A nanobody on the Mut7-C ubiquitin domain from Thermoflexus, substitution by substitution

The most distinctive residue of this site was Y13 of the target, a broad aromatic side chain on a helix, between the positively charged R12 and the greasy I14. The target was the Mut7-C ubiquitin protein from Thermoflexus, possibly one domain of a longer chain. The binder was a nanobody, numbered here sequentially along its chain rather than by an antibody scheme. All structures and binding effects described here were calculated; none was measured in a laboratory.

Target sequence: MIEIHLYGDLRRYIGQEDPRQDAVALLPYRPGTTVAEALRDLGVPLEEARHIFINGLYDPEGMRRALREGDRIGVFPQNMTMPHIRLFAPRATREG

Starting nanobody: EVQLVESGGGLVQAGGSLRLSCVASGITSHKKYMAWYRQPPGNERDWVATINTEGTNGADSVKGRFTVSRDNAKNTLYLQMNSLEPEDTATYYCWDVNNAIWGQGTLVTVSS

Co-folded model of the target and the binder:
Amino acid sequence: MIEIHLYGDLRRYIGQEDPRQDAVALLPYRPGTTVAEALRDLGVPLEEARHIFINGLYDPEGMRRALREGDRIGVFPQNMTMPHIRLFAPRATREG
Amino acid sequence: EVQLVESGGGLVQAGGSLRLSCVASGITSHKKYMAWYRQPPGNERDWVATINTEGTNGADSVKGRFTVSRDNAKNTLYLQMNSLEPEDTATYYCWDVNNAIWGQGTLVTVSS
Repeated sequence: MIEIHLYGDLRRYIGQEDPRQDAVALLPYRPGTTVAEALRDLGVPLEEARHIFINGLYDPEGMRRALREGDRIGVFPQNMTMPHIRLFAPRATREG
Repeated sequence: EVQLVESGGGLVQAGGSLRLSCVASGITSHKKYMAWYRQPPGNERDWVATINTEGTNGADSVKGRFTVSRDNAKNTLYLQMNSLEPEDTATYYCWDVNNAIWGQGTLVTVSS
């Protein structure tokens, strides 16, 4: 199973309106699927998904990275800068 | 508990149409974000189409031919499949994105 954690305005794509709740989409793991393909599968426009964290680590090429079983992906919108993302992304940026 | 039951599968000629249904029962989230997947014989499950609050999206292989829609009053997700091709032969599943639940699947066979 893959967890996609959506932040900022991206939360609307899975309808999480409660600011106290994380916006997490659960996707079945499918070998050979990339982060970009998972976002497309959810209906998240790729041009809105600027910054990708994979298992708590920022990855500037994360969109092209192949998913692995159990991956936790943090997805931040274009209008958030890196310093703000690091302050406001506790679950997607945590490494076990 | 949420349960998903797909129906509407069957045999159809290439070029034909078919509408699948996925009925959700049990606890309803105010946000039902649902997807269709399919598993061709001997292959992995592939994404087909998703509906969320902002609209719908579908795989390139089915764009223009398949339409996903939802009737929230009936807790039902639909997949309208037009211009069917033999490559669309698969077991079709609905997936609840919020609860990580699969349906049982419904078999679609497209003959040439």

In the starting model, the second binding loop (CDR2) lay over the helix. The binder's N52 and E54 both packed on the target's Y13, and E54 also formed a salt bridge with R12. Nearby, T50, N52 and N57 reached the backbone of the target's R40, D41 and L42. The third loop (CDR3) ran along a target strand: V97 paired with L26 backbone to backbone, and W95 covered M1, L26, L27 and P28. The starting design was the first baseline.

Trial 1 was N to D at position 52, in CDR2. N52 had packed on the target's Y13 and hydrogen-bonded through its side chain to the backbone of L42. The substitution was predicted to be deleterious, and the baseline stayed as it was. The model gave no placement of D52 firm enough to read contacts from. Aspartate is close to asparagine in size but negatively charged, so the charge may have been unwelcome here.

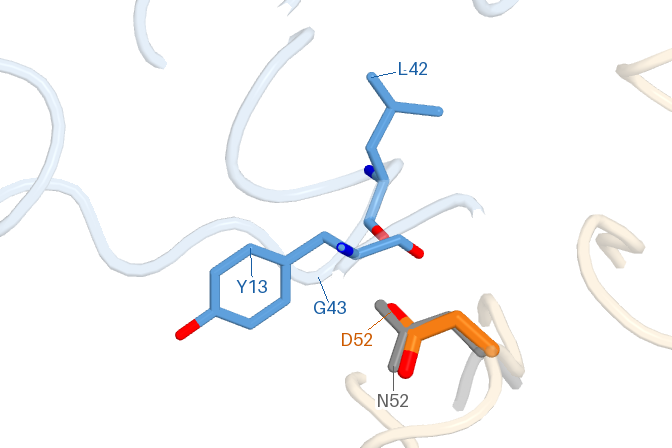
N to D at position 52, shown in the earlier design's pose, near the target's Y13, L42 and G43. Only one of the repeated predictions is pictured each time, with dashes for its possible hydrogen bonds; the text goes by what most predictions agree on, which may be fewer bonds.

Trial 2 was N to L at position 57, near the end of CDR2. The N57 side chain had hydrogen-bonded to the backbone of the target's R40. The modelled interface deteriorated, so N57 was kept. No reliable contacts could be assigned to L57. Leucine is greasy and cannot hydrogen-bond through its side chain; this trial alone could not say which of those features mattered.

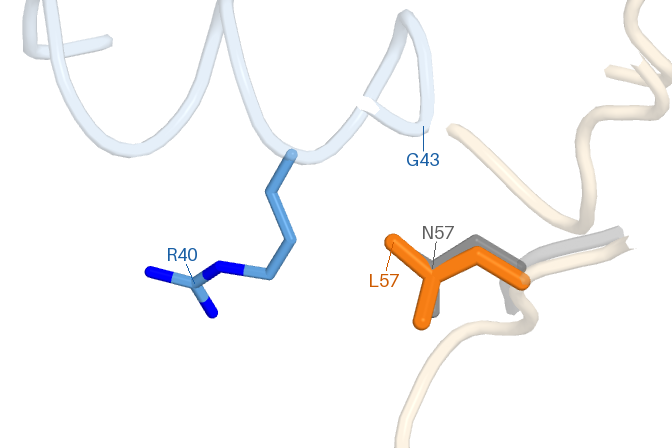
N to L at position 57, near the target's R40 and G43.

Trial 3 was T to A at position 53, in the middle of CDR2. The T53 side chain had hydrogen-bonded to the backbone of the target's R12. This substitution was predicted to be strongly beneficial, and A53 entered the baseline. The backbone of A53 now hydrogen-bonded to the backbone of Y13, while W95 lost its packing on M1. The smaller side chain may have let the loop sit closer to the helix.

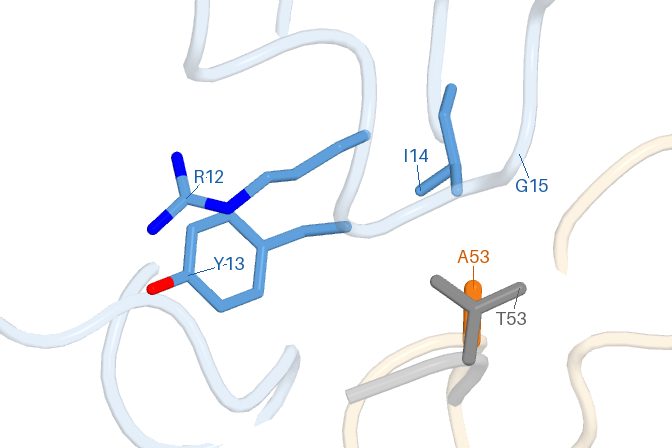
T to A at position 53, near the target's R12, Y13, I14 and G15.

Trial 4 was V to I at position 97, in CDR3. V97 had packed on the target's A25 and paired with the backbone of L26. The modelled interface improved, and I97 joined A53 in the baseline. I97 kept both contacts and added packing on L42, and A100 of the binder now packed on M1. The likely reason is simple: isoleucine is slightly larger than valine and equally greasy, so it could cover more of a greasy patch.

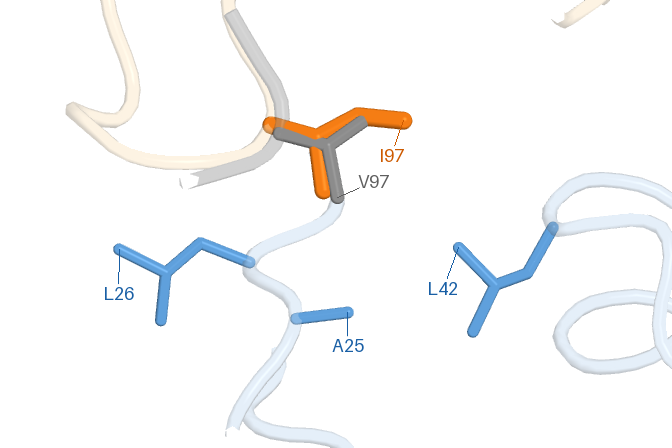
V to I at position 97, near the target's A25, L26 and L42.

Trial 5 was E to Y at position 54, in CDR2. E54 had packed on the target's R12 and Y13 and held the salt bridge with R12. The substitution was predicted to be strongly deleterious, and E54 stayed. Y54 had no dependable placement in the model. Tyrosine is much bulkier than glutamate and lacks its charge; either difference could have contributed.

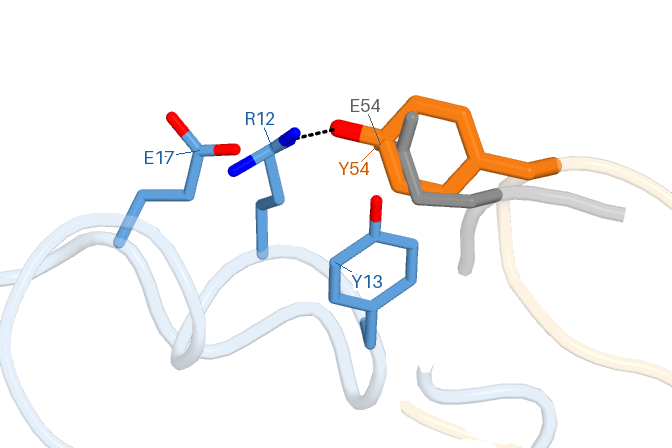
E to Y at position 54, near the target's R12, Y13 and E17.

Trial 6 was T to D at position 50, at the start of CDR2. The T50 side chain had hydrogen-bonded to the backbone of the target's D41, and it had packed on L42. The modelled interface deteriorated badly, and the baseline was unchanged. Contacts for D50 could not be read with confidence. A second negative charge close to D41 would be expected to repel it, which may explain the loss.

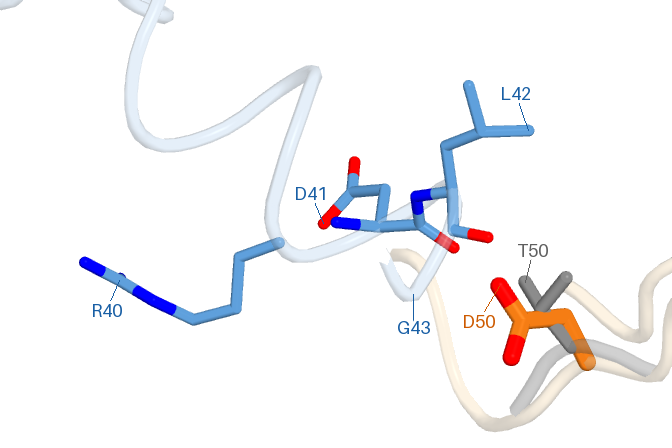
T to D at position 50, shown in the earlier design's pose, near the target's R40, D41, L42 and G43.

Trial 7 combined Y to A at position 33, in CDR1, with N to A at position 57. Y33 had packed on the target's I14; N57 had hydrogen-bonded to the backbone of R40 and packed on G43. The pair was predicted to be neutral, and neither substitution was carried forward. Both alanines made only faint contact with those residues. Elsewhere, the binder's K31 gained a salt bridge with E17 and N52 gained a hydrogen bond to the backbone of G43, while Y37 lost R30 and A53 lost I14. The gains may have offset the losses.

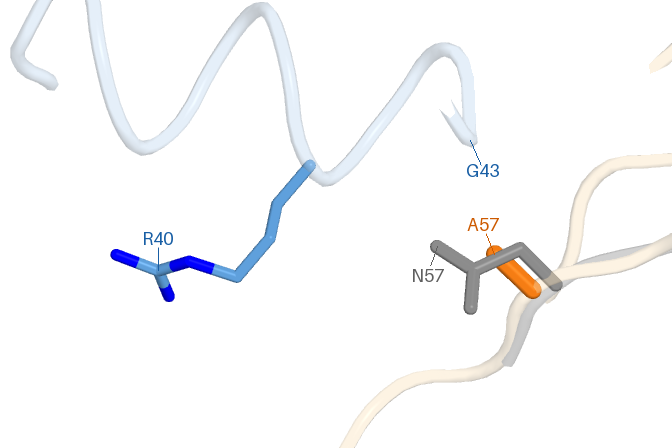
N to A at position 57, near the target's R40 and G43.

Trial 8 combined Y to R at position 33 with E to Y at position 54. Y33 had packed on I14, and E54 had packed on R12 and Y13 with its salt bridge to R12. The outcome was a large predicted loss, and the baseline stood. R33 still packed on I14 and Y54 on R12 and Y13, but the salt bridge was gone, as were A53's backbone bond to Y13 and its packing on I14, and N57's packing on G43. Trial 5 had shown that Y54 alone was enough for a large loss on this baseline, so the effect of R33 remained unclear.

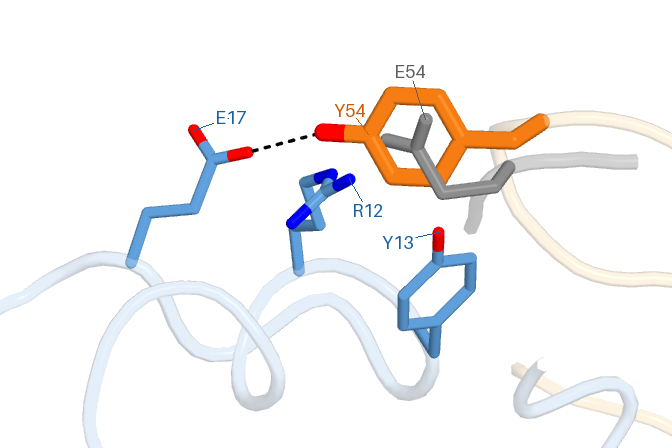
E to Y at position 54, near the target's R12, Y13 and E17.

Trial 9 repeated N to D at position 52, now with A53 and I97 present. N52 still packed on Y13 and bonded to the backbone of L42. This time the substitution was predicted to be strongly deleterious, and N52 was retained. Again, D52 could not be placed with confidence. The added negative charge remained the plainest suspect.

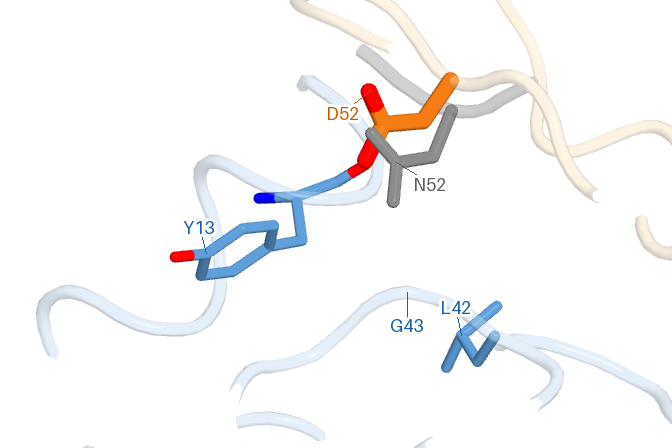
N to D at position 52, shown in the earlier design's pose, near the target's Y13, L42 and G43.

Trial 10 was N to L at position 52, the same residue with the same two contacts. The modelled interface was much worse, and the baseline did not move. L52 packed on L42 but lost both the packing on Y13 and the hydrogen bond. T50 also lost its packing on L42, and A53 its packing on I14. A greasy side chain could not replace the polar contact, which probably counted against it.

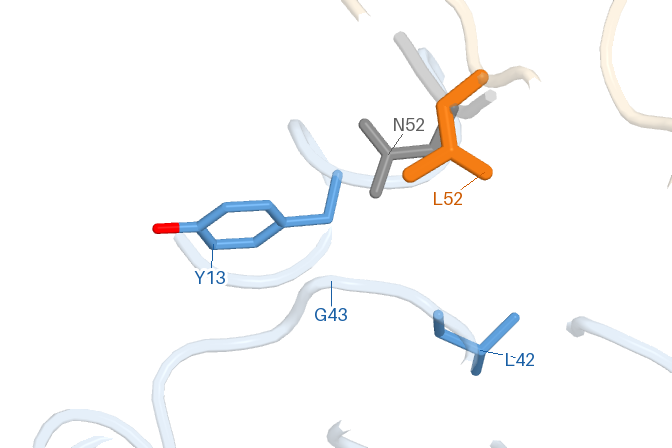
N to L at position 52, near the target's Y13, L42 and G43.

Trial 11 was N to R at position 52, with those contacts to Y13 and L42 again at stake. A strongly deleterious effect was predicted, and N52 remained. The model offered no trustworthy contacts for R52. Arginine is much longer than asparagine and positively charged, so it may simply not have fitted.

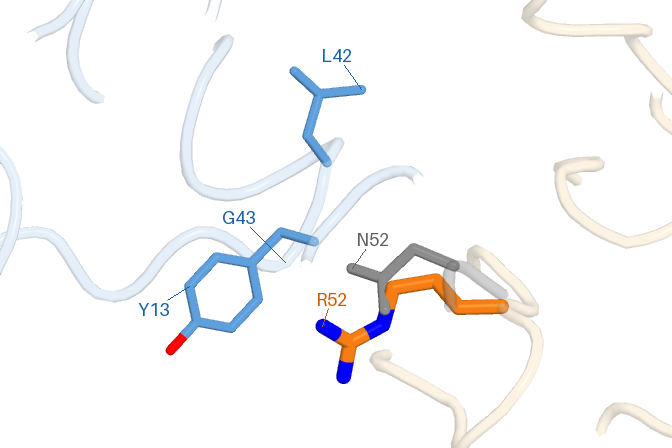
N to R at position 52, near the target's Y13, L42 and G43.

Trial 12 combined E to V at position 54 with N to L at position 98, in CDR3. E54 had packed on R12 and Y13 and held the salt bridge with R12; N98 had made only slight contact with L26. The pair was predicted to be beneficial, and both substitutions entered the baseline. V54 still packed on R12 and Y13, without the salt bridge, and L98 packed on I14. N57 lost its packing on G43, and A100 its packing on M1. Added greasy contact may have outweighed the lost charge pair, but the trial did not separate the two substitutions.

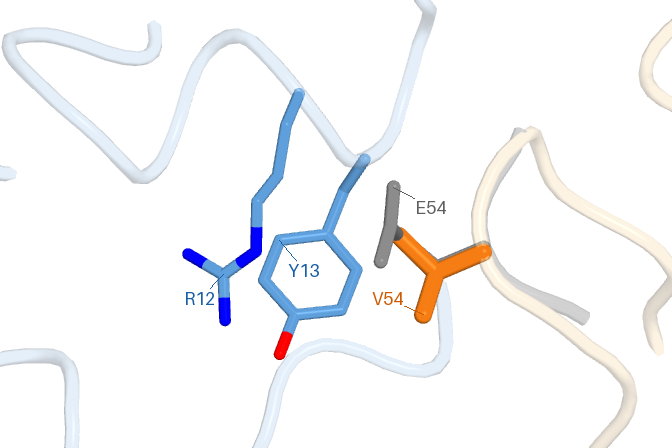
E to V at position 54, near the target's R12 and Y13.

Trial 13 was N to H at position 52, where N52 still held Y13 and the backbone of L42. The modelled interface deteriorated sharply, and the substitution was dropped. H52 kept its packing on Y13 but not the hydrogen bond to L42. Histidine is polar too, but its ring is larger, which may have spoiled the fit.

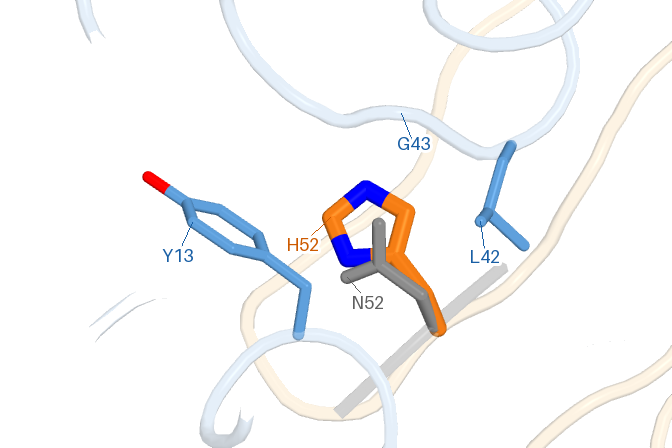
N to H at position 52, near the target's Y13, L42 and G43.

Trial 14 was N to F at position 52, with the same contacts in play. It was predicted to be strongly deleterious, leaving the baseline intact. F52 had no placement worth interpreting. Phenylalanine is bulky and cannot hydrogen-bond through its side chain, so both size and polarity were against it.

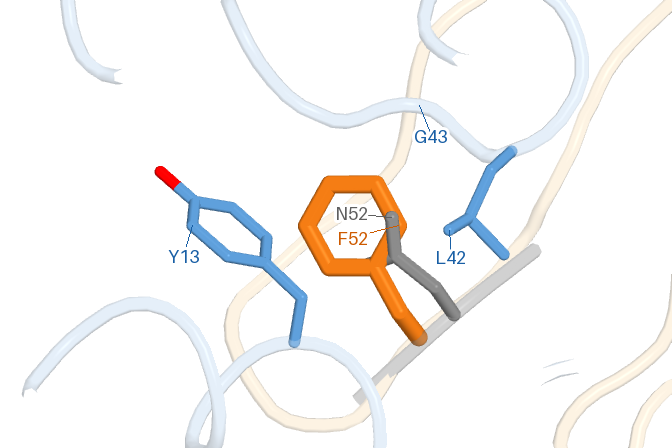
N to F at position 52, near the target's Y13, L42 and G43.

Trial 15 was W to Y at position 95, in CDR3. The W95 side chain had hydrogen-bonded to the backbone of L26 and packed on L26, L27 and P28. A large predicted loss followed, and W95 was kept. Y95 kept the hydrogen bond and the packing on L26 and P28, but lost L27; Y37 also lost R30. Tyrosine's smaller aromatic surface probably covered this greasy patch less well.

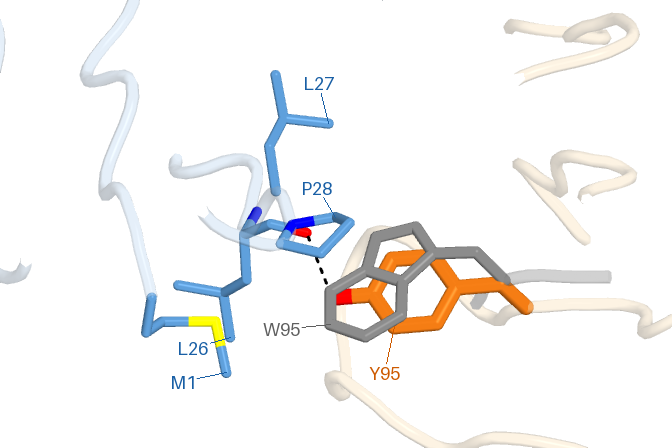
W to Y at position 95, near the target's M1, L26, L27 and P28.

Trial 16 was N to A at position 57, this time alone. N57 had hydrogen-bonded to the backbone of R40. The effect was predicted to be neutral, and N57 stayed in the baseline. A57 only grazed G43. The lost hydrogen bond therefore seemed to matter little by itself.

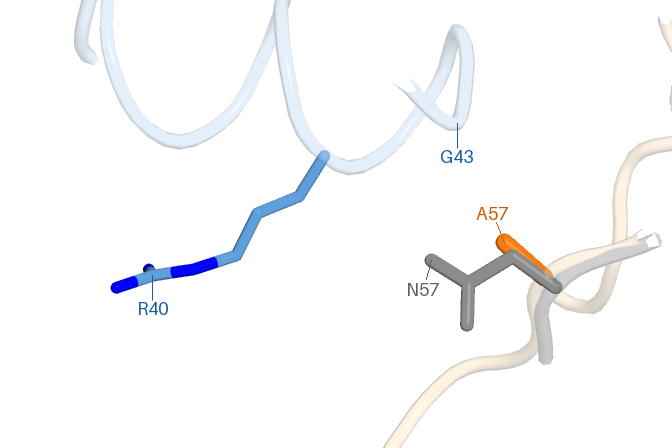
N to A at position 57, near the target's R40 and G43.

Trial 17 was N to S at position 57, with the same hydrogen bond to the backbone of R40 at stake. The modelled interface was essentially unchanged, and the substitution was not adopted. S57 made only light contact with R40 and G43. Like alanine, serine is small, and a small side chain seemed to be tolerated here.

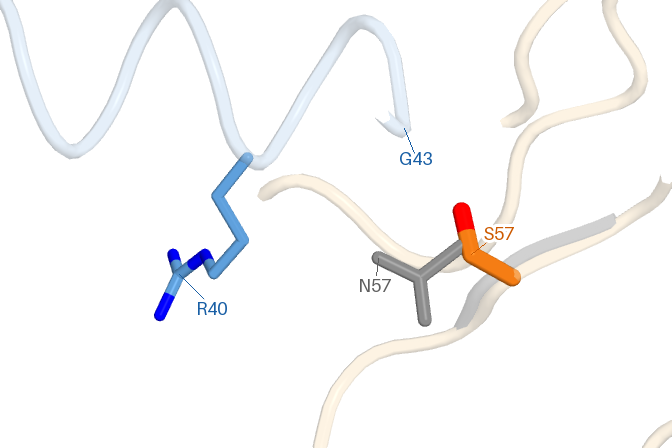
N to S at position 57, near the target's R40 and G43.

Trial 18 combined A to T at position 53 with V to Y at position 54. A53 had bonded to Y13 backbone to backbone and packed on Y13 and I14; V54 had packed on R12 and Y13. The pair was predicted to be strongly deleterious, and the baseline held. T53 kept only faint contact with R12 and G15, while Y54 still packed on R12 and Y13. Y37 lost R30, and W47 lost its hydrogen bond to the backbone of D41. The added bulk may have pushed the loop out of place, though the shares of the two substitutions could not be told apart.

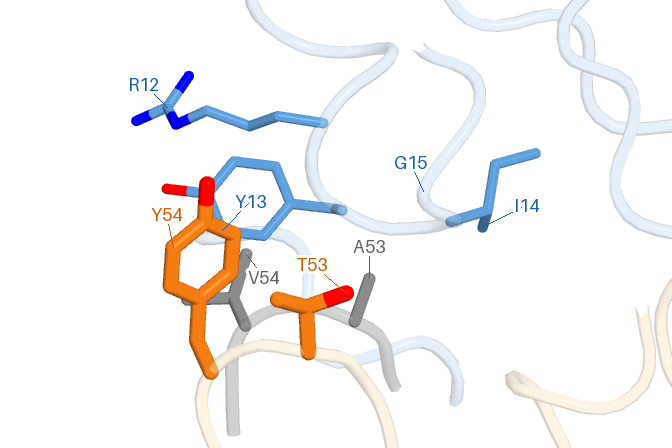
A to T at position 53 and V to Y at position 54, near the target's R12, Y13, I14 and G15.

The best design overall was therefore the baseline set in trial 12, carrying A53, V54, I97 and L98. Its modelled interface was confident, and its binding was predicted to be far better than that of the starting design.

Final nanobody: EVQLVESGGGLVQAGGSLRLSCVASGITSHKKYMAWYRQPPGNERDWVATINAVGTNGADSVKGRFTVSRDNAKNTLYLQMNSLEPEDTATYYCWDILNAIWGQGTLVTVSS

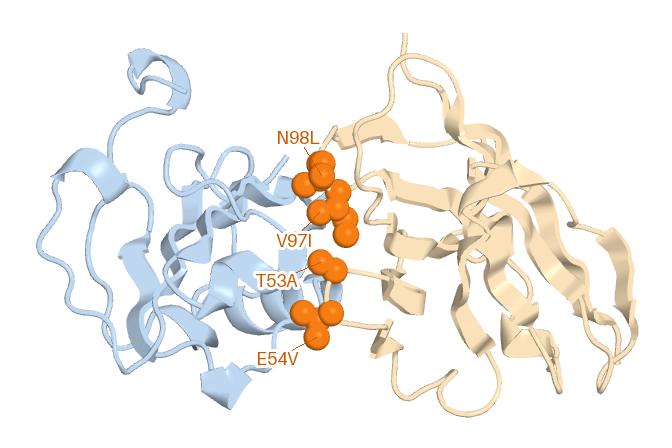
The whole final complex, with the target in pale blue, the nanobody in pale orange, and the side chains that differ from the start as orange spheres.

What this target wants from a binder, as far as the predictions go, is a close-fitting CDR2 over the helix and a greasy CDR3 along the strand. Position 52 was the least forgiving: they favor asparagine, which packs on Y13 and bonds to the backbone of L42, and aspartate, leucine, arginine, histidine and phenylalanine all lost ground. Position 53 favors a small alanine that lets the backbone pair with Y13. At position 54, valine did well alongside L98, but tyrosine is best avoided, having failed alone and in both pairs. Position 50 favors threonine over aspartate, whose charge would sit near D41.

In CDR3, the predictions favor tryptophan at position 95 to cover L26, L27 and P28, and isoleucine at position 97 to fill in against A25 and L42. Leucine at position 98 is promising against I14, though it was tried only together with V54. Position 57 has more freedom: alanine and serine were neutral, while leucine was harmful on the starting design. Position 33 is less certain, because both of its substitutions were tried only in pairs. The broader lesson is to match greasy surface with greasy side chains, keep the few well-placed polar contacts, and avoid bulk or negative charge where CDR2 meets the target closely.